# A minibinder for bovine CEBPZ opposite strand

The target was the CEBPZ opposite strand protein from Bos.

Target sequence: MRNPWSPRLRMSRSMDPLAKKIFKGVLVAELMGIFGAYFLFNKMNTSQDFRHTMSKKFPFILEVYYKSIEQSGMYGIREQDQEKWLSNKN

Starting binder, the initial reference: SEEELIEFFFETTLSAALETIGELAEALAEEDSEETREFIRNQIEALIKEYNLYKELSEELKEQ

A model of the two together, with the target as the first chain:
Amino acid sequence: MRNPWSPRLRMSRSMDPLAKKIFKGVLVAELMGIFGAYFLFNKMNTSQDFRHTMSKKFPFILEVYYKSIEQSGMYGIREQDQEKWLSNKN
Amino acid sequence: SEEELIEFFFETTLSAALETIGELAEALAEEDSEETREFIRNQIEALIKEYNLYKELSEELKEQ
């Protein structure tokens, strides 16, 4: 006969169920952030139309993207985008 | 198969986030300490916000 309410089982320090759930939440949040950033930056690298959408919906994120590629030595993309989008606004 | 891996990863990640939110909600219901309850509640809120952003981004990636 097993009693699932045993206080002895609930007081295990090394196996604290709450600590495991909190840690899992942190891990899931970190993985979502890392892979979300990876996919987002990859799409911005490959699609000017996606960057245009980002400039409207999430301009801060696009600015981080431009600064990142410029810091790595890839200049000109911001200016190309601005020129293209201004010429197409009509 | 790169496209298949990406789609599978999005589905798996979204599912894991929902499962974790549910587990934290169960933990919140059982926790007596006000400090710990607030910490768990803040974690749940952060996960929900991240889940919604992640889902929106996945939809934008599919459209483009």

Binding was never measured; all structures and outcomes described here are computed predictions.

## 1. A27Y

Binder A27, in the first helix, only grazed target L18 and K21. Replacing it with tyrosine was predicted to be neutral for binding, and the reference was kept. The ring packed against target P17, L18 and K21, but binder L47 lost contact with target A29, so the gain may have been offset.

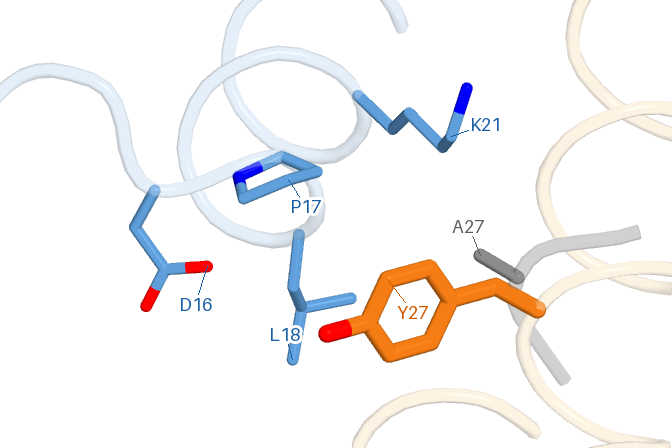
A27Y beside target D16, P17, L18 and K21, with the old side chain gray, the new one orange and target residues blue. Here and below, any dashes link polar atoms that lie close in one sampled model; the text follows the consensus of the predictions, so the two can differ.

## 2. A17Y, E31V, E50L

Binder A17 rested on target M32, and loop residue E31 brushed target L18. Binder E50 lay against target A29 and M32 and hydrogen-bonded to the G33 backbone. Predicted binding was worse than that of the reference. The variant could not be placed reliably; crowding by tyrosine or loss of the hydrogen bond might have been responsible.

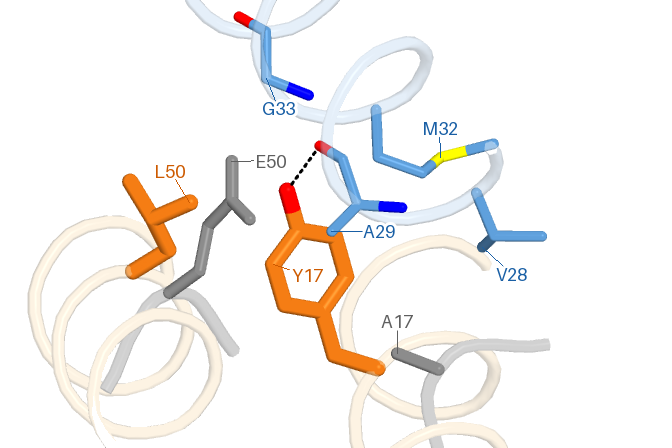
A17Y and E50L near target V28, A29, M32 and G33.

## 3. F9M, L24A, A27E

Along the binder's first helix, F9 met target F35 and F39, L24 met target K21, and A27 skimmed target L18 and K21. This set underperformed the reference in the prediction. No dependable binding geometry emerged, possibly because removing a ring and shortening a leucine sacrificed nonpolar surface.

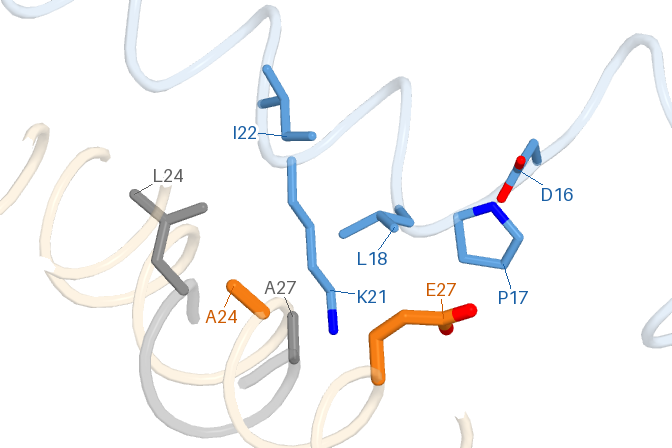
L24A and A27E, overlaid on the reference pose, near target L18, K21 and I22.

## 4. A17M, L53I, Y54R

Binder A17 contacted target M32, while in the second helix L53 touched target F58 and Y54 covered target M32 and G36. Together the substitutions were predicted to be detrimental to binding. The new contacts were uncertain, although a charged arginine would plausibly suit this nonpolar patch poorly.

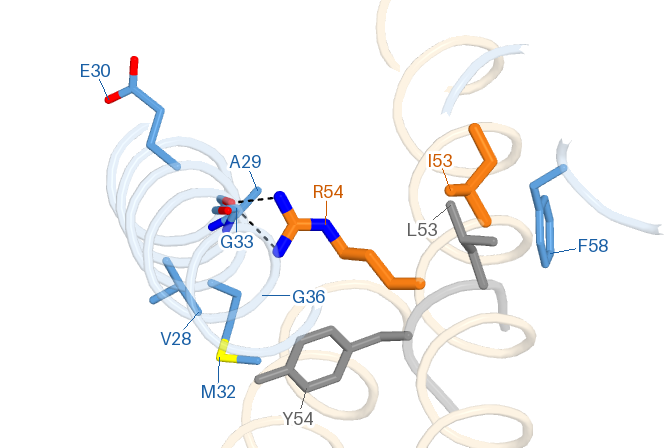
Y54R and L53I near target M32, G33, G36 and F58.

## 5. T20M, Y54S, Q64L

Binder T20 leaned on target K24, Y54 on target M32 and G36, and the terminal Q64 on target K43 and F50. Modelled binding fell below that of the reference, with no well-defined arrangement of the chains. Serine may have left bare the surface that tyrosine had covered, but its effect was not isolated.

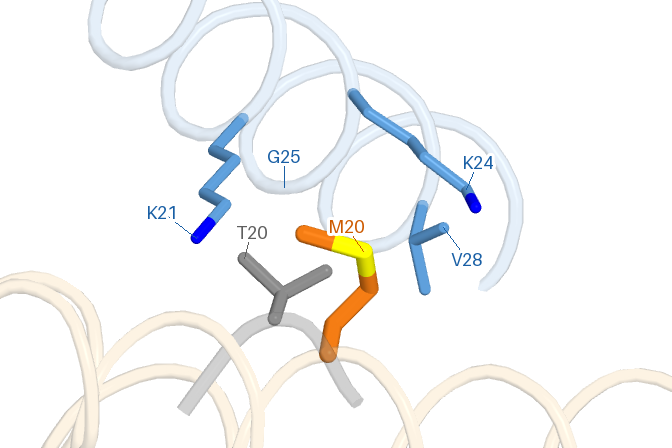
T20M beside target K21, K24, G25 and V28.

## 6. L47F, E50M, L61V

In the binder's second helix, L47 touched target A29, E50 engaged target A29, M32 and the G33 backbone, and L61 met target K43 and F50. The variant roughly matched the reference in computed binding and was not adopted.

F47 now reached target G25 and V28, M50 kept the packing without the hydrogen bond, and V61 met target L40 and F50. Elsewhere, binder A16, E23 and L57 gained interactions while T20 and Q64 lost some. Favorable and unfavorable changes may have cancelled.

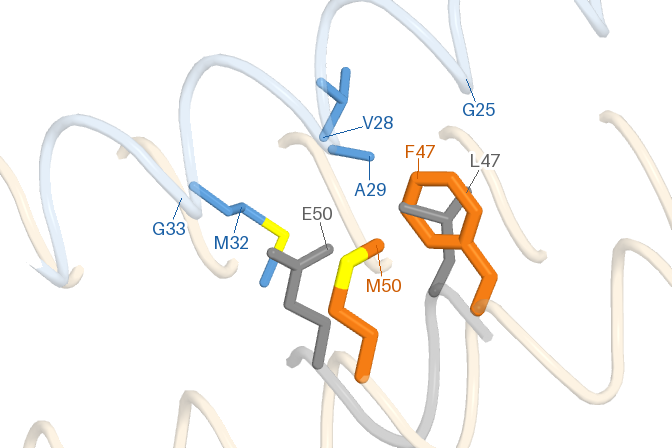
E50M and L47F near target G25, V28, A29, M32 and G33.

## 7. L47Y, Y51K, E60Y

Binder L47 sat against target A29, and Y51 lightly touched target M32. Binder E60 contacted target F50 and formed a salt bridge with target K57. The combination was predicted to weaken binding. Its placement was unreliable, perhaps reflecting extra bulk at position 47 or removal of the charge at 60.

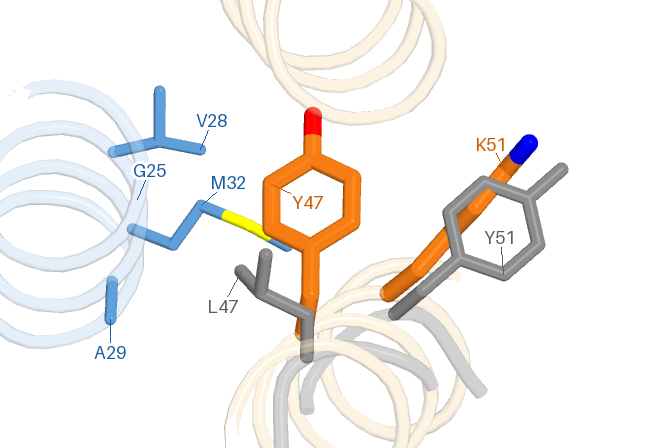
L47Y and Y51K, superimposed on the reference pose, with target G25, V28, A29 and M32.

## 8. L24I, E50R, Y54F

Binder L24 adjoined target K21, E50 met target A29, M32 and the G33 backbone, and Y54 lay over target M32 and G36. Expected binding was poorer than the reference's, and the interface was left unresolved. Charge reversal at position 50 was the most drastic change, though the two conservative substitutions could also have contributed.

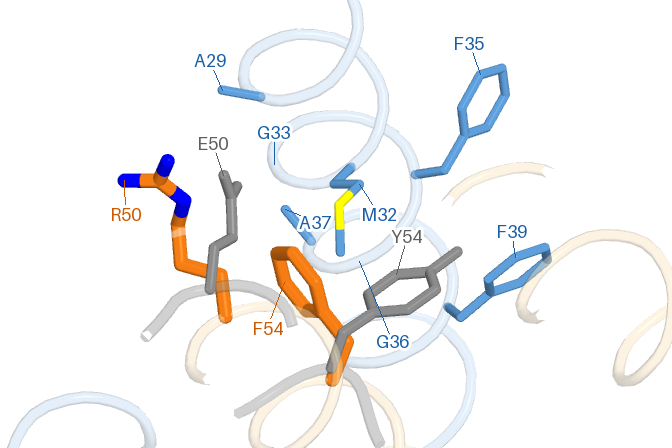
Y54F and E50R, laid over the reference pose, near target A29, M32, G33 and G36.

## 9. E23I

Binder E23, in the first helix, formed a salt bridge with target K24. The isoleucine variant trailed the reference in predicted binding. It yielded no trustworthy complex, but the cost of this single substitution suggested that the lysine was better served by an acidic partner than by a branched hydrocarbon.

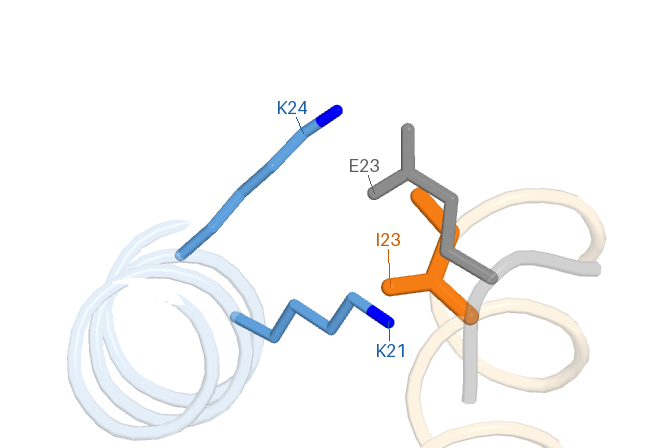
E23I opposite target K21 and K24.

## 10. L61V

Binder L61, near the end of the second helix, packed against target K43 and F50. On its own, valine was predicted to be highly beneficial, and this variant became the reference.

V61 retained contact with target F50, while binder T13 lost its contact with target M32, so the contacts did not explain the gain. The shorter side chain may have let the helix settle more comfortably. The result also implied that L47F and E50M had jointly masked this benefit in variant 6.

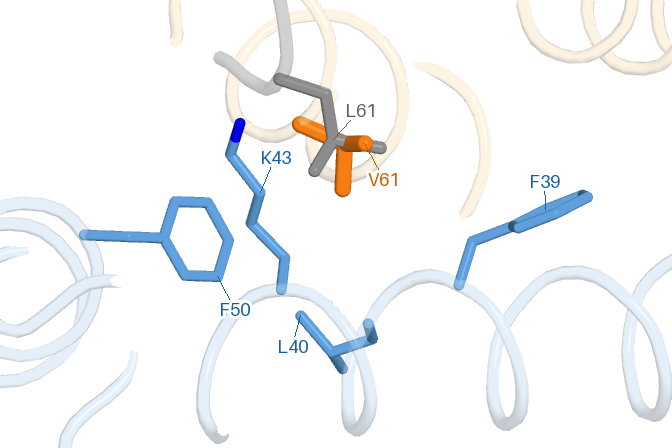
L61V among target F39, L40, K43 and F50.

## 11. E30F, E35D, I40L

Binder E30 and E35 had no persistent contact with the target, whereas I40, in the second helix, touched target L18. Predicted binding was better than that of the reference, and all three substitutions were carried forward.

Binder L40 spanned target L18 and I22, F30 and D35 still had no steady partners, and binder E23 ceased packing against target K21. Leucine's different branching may have fitted the two aliphatic residues better, although it was never tested alone.

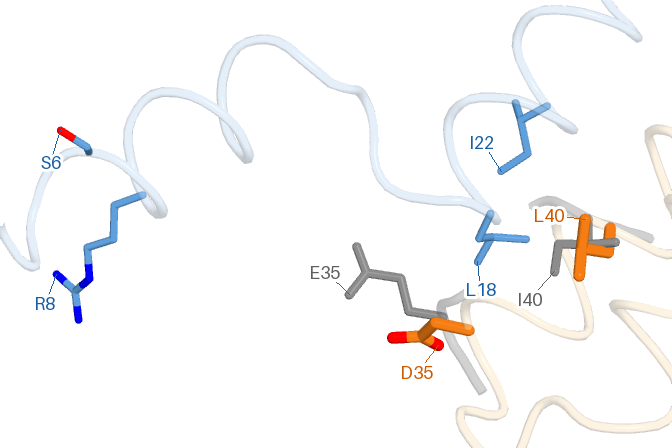
I40L and E35D with target S6, R8, L18 and I22.

## 12. F39I

Binder F39, in the second helix, rested on target I22. The isoleucine variant came out about level with the reference in the prediction and was not retained. I39 made only glancing contact with that residue, while binder E60 gained packing against target F50. The aromatic ring therefore appeared dispensable here.

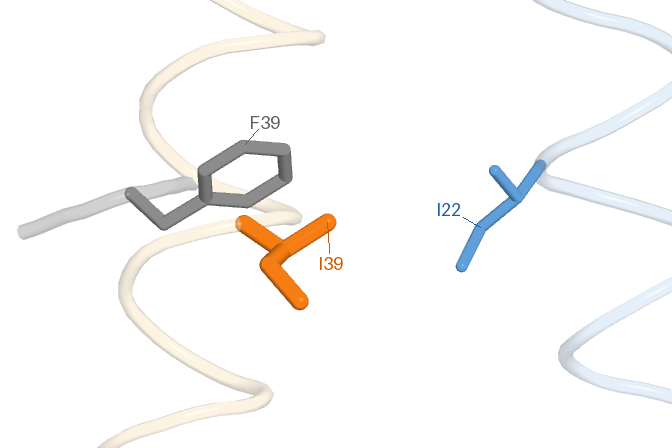
Binder substitution F39I beside target I22.

## 13. I6D

Binder I6, early in the first helix, lay against target F39. Aspartate at this position was predicted to impair binding. D6 still touched the ring, but binder T13 lost contact with target F35. A carboxylate is costly to strip of water and probably made a poor neighbor for this aromatic surface.

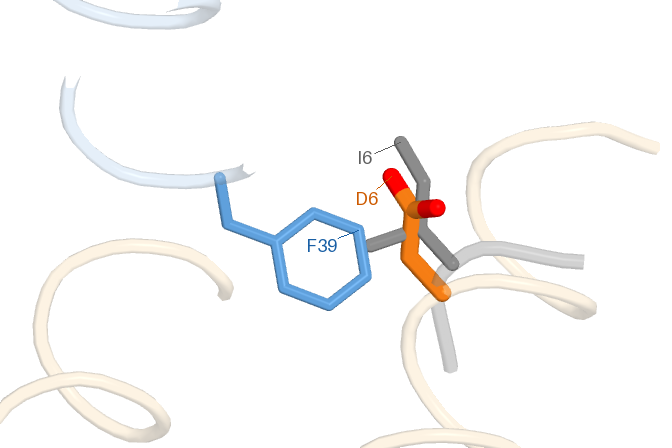
I6D beside target F39.

## 14. A17M, L40F, L47I

Binder A17 faced target M32, L40 bridged target L18 and I22, and L47 met target A29. Computed binding was far worse than that of the reference, and no credible pose was found. All three side chains remained nonpolar, which pointed to size or shape as the difficulty. A17M had also appeared in the unfavorable variant 4, again with other changes.

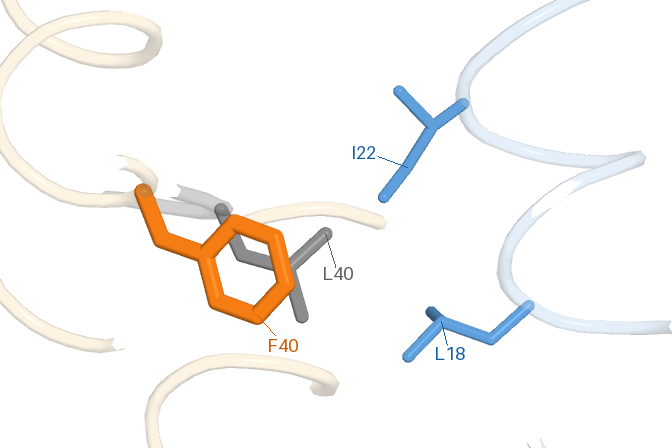
Binder substitution L40F next to target L18 and I22.

## 15. A16L, L53F, Q64L

Binder A16 scarcely reached target V28, L53 contacted target F58, and Q64 by now only brushed target K43. This set outperformed the reference in predicted binding and replaced it.

L16 packed against target V28, F53 against target F58 and I61, and L64 against target D49 and F50. Binder I6, F10 and L14 gained contacts with target Y38, G36 and M32, respectively, while binder F9 lost target F39 and binder E50 lost target A29. Broader nonpolar coverage probably helped, though no single substitution could be credited.

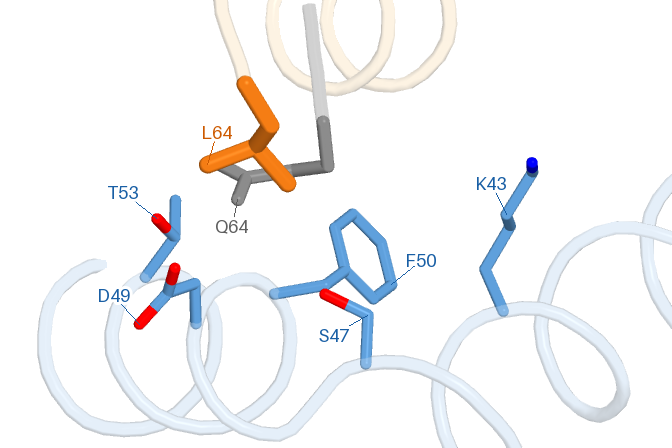
Q64L near target K43, S47, D49, F50 and T53.

## 16. D35E, L47F, E50M

Binder D35 had no stable target partner, L47 touched target A29, and E50 contacted target M32 while hydrogen-bonding to the G33 backbone. These substitutions were predicted to be strongly detrimental. The complex could not be modelled with confidence, but the result agreed with the cost of L47F and E50M inferred from variants 6 and 10. Added bulk, the missing hydrogen bond, or both may have been the cause.

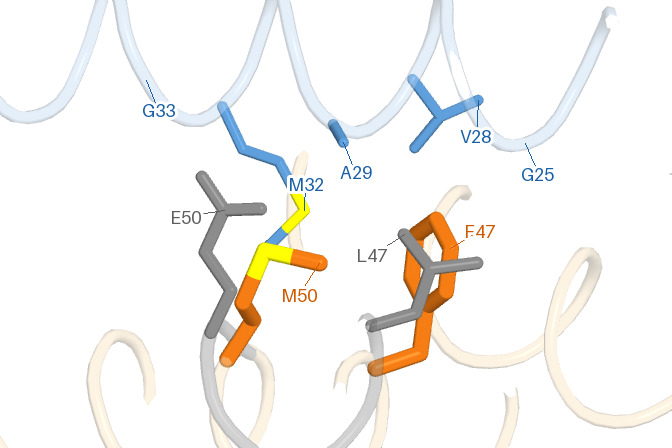
L47F and E50M facing target G25, V28, A29, M32 and G33.

## 17. I6T, V61F, L64Q

Binder I6 touched target Y38 and F39, V61 sat among target F39, K43 and F50, and L64 met target D49 and F50. Predicted binding was weaker than that of the reference, which was kept.

T6 held only target F39, F61 kept valine's partners, and Q64 added contact with target K43 and a hydrogen bond to target S47. Binder E2, F9 and E50 also gained interactions, but T13 lost target L31 and F35, and L14 lost target M32. The additions apparently failed to compensate for reduced nonpolar packing along the first helix.

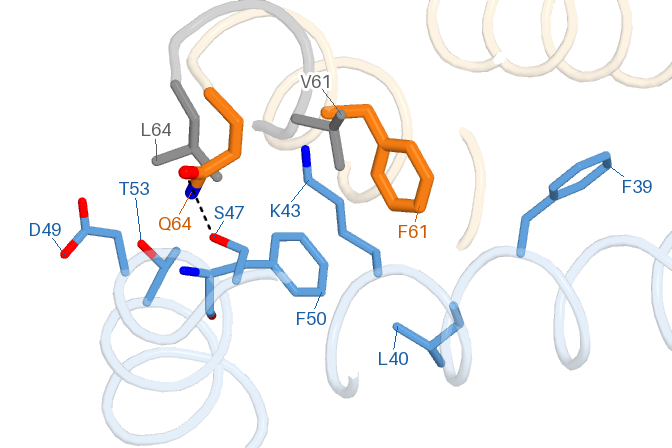
L64Q and V61F near target F39, K43, S47, D49 and F50.

## The resulting design

Variant 15 was the best overall, with a confidently modelled interface and far better predicted binding than the starting binder. It carried A16L, E30F, E35D, I40L, L53F, L61V and Q64L.

Final sequence: SEEELIEFFFETTLSLALETIGELAEALAFEDSEDTREFLRNQIEALIKEYNFYKELSEEVKEL

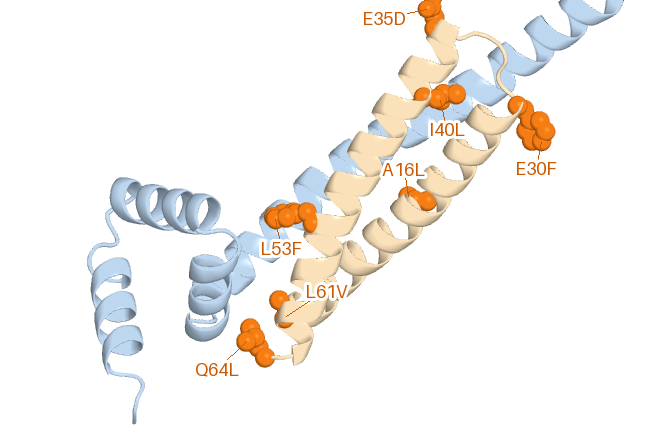
The final complex, with the target pale blue, the binder pale orange and side chains that differ from the start as orange spheres.

## What the target wants from a binder

The predictions favored a long nonpolar face built from both binder helices. On the first, I6, F9 and F10 covered the target's aromatic F35, Y38 and F39, while T13, L14, L16 and A17 lined the region from target V28 to F35. On the second, L40 met target L18 and I22, Y54 covered target M32 and G36, and F53 and L57 gathered around target F58. Binder V61 and L64 adjoined target F50, and valine over leucine at 61 was the clearest single preference.

Acidic side chains complemented this face. Binder E19 and E23 paired with target K24, E56 and E60 paired with target K57, and E50 hydrogen-bonded to the target's G33 backbone.

Single substitutions argued against aspartate at binder position 6 and isoleucine at 23. Combined ones argued against pairing F47 with M50 and, less certainly, against enlarging A17 or replacing Y54. Overall, the predictions favored nonpolar side chains sized to their sites, with the neighboring salt bridges preserved.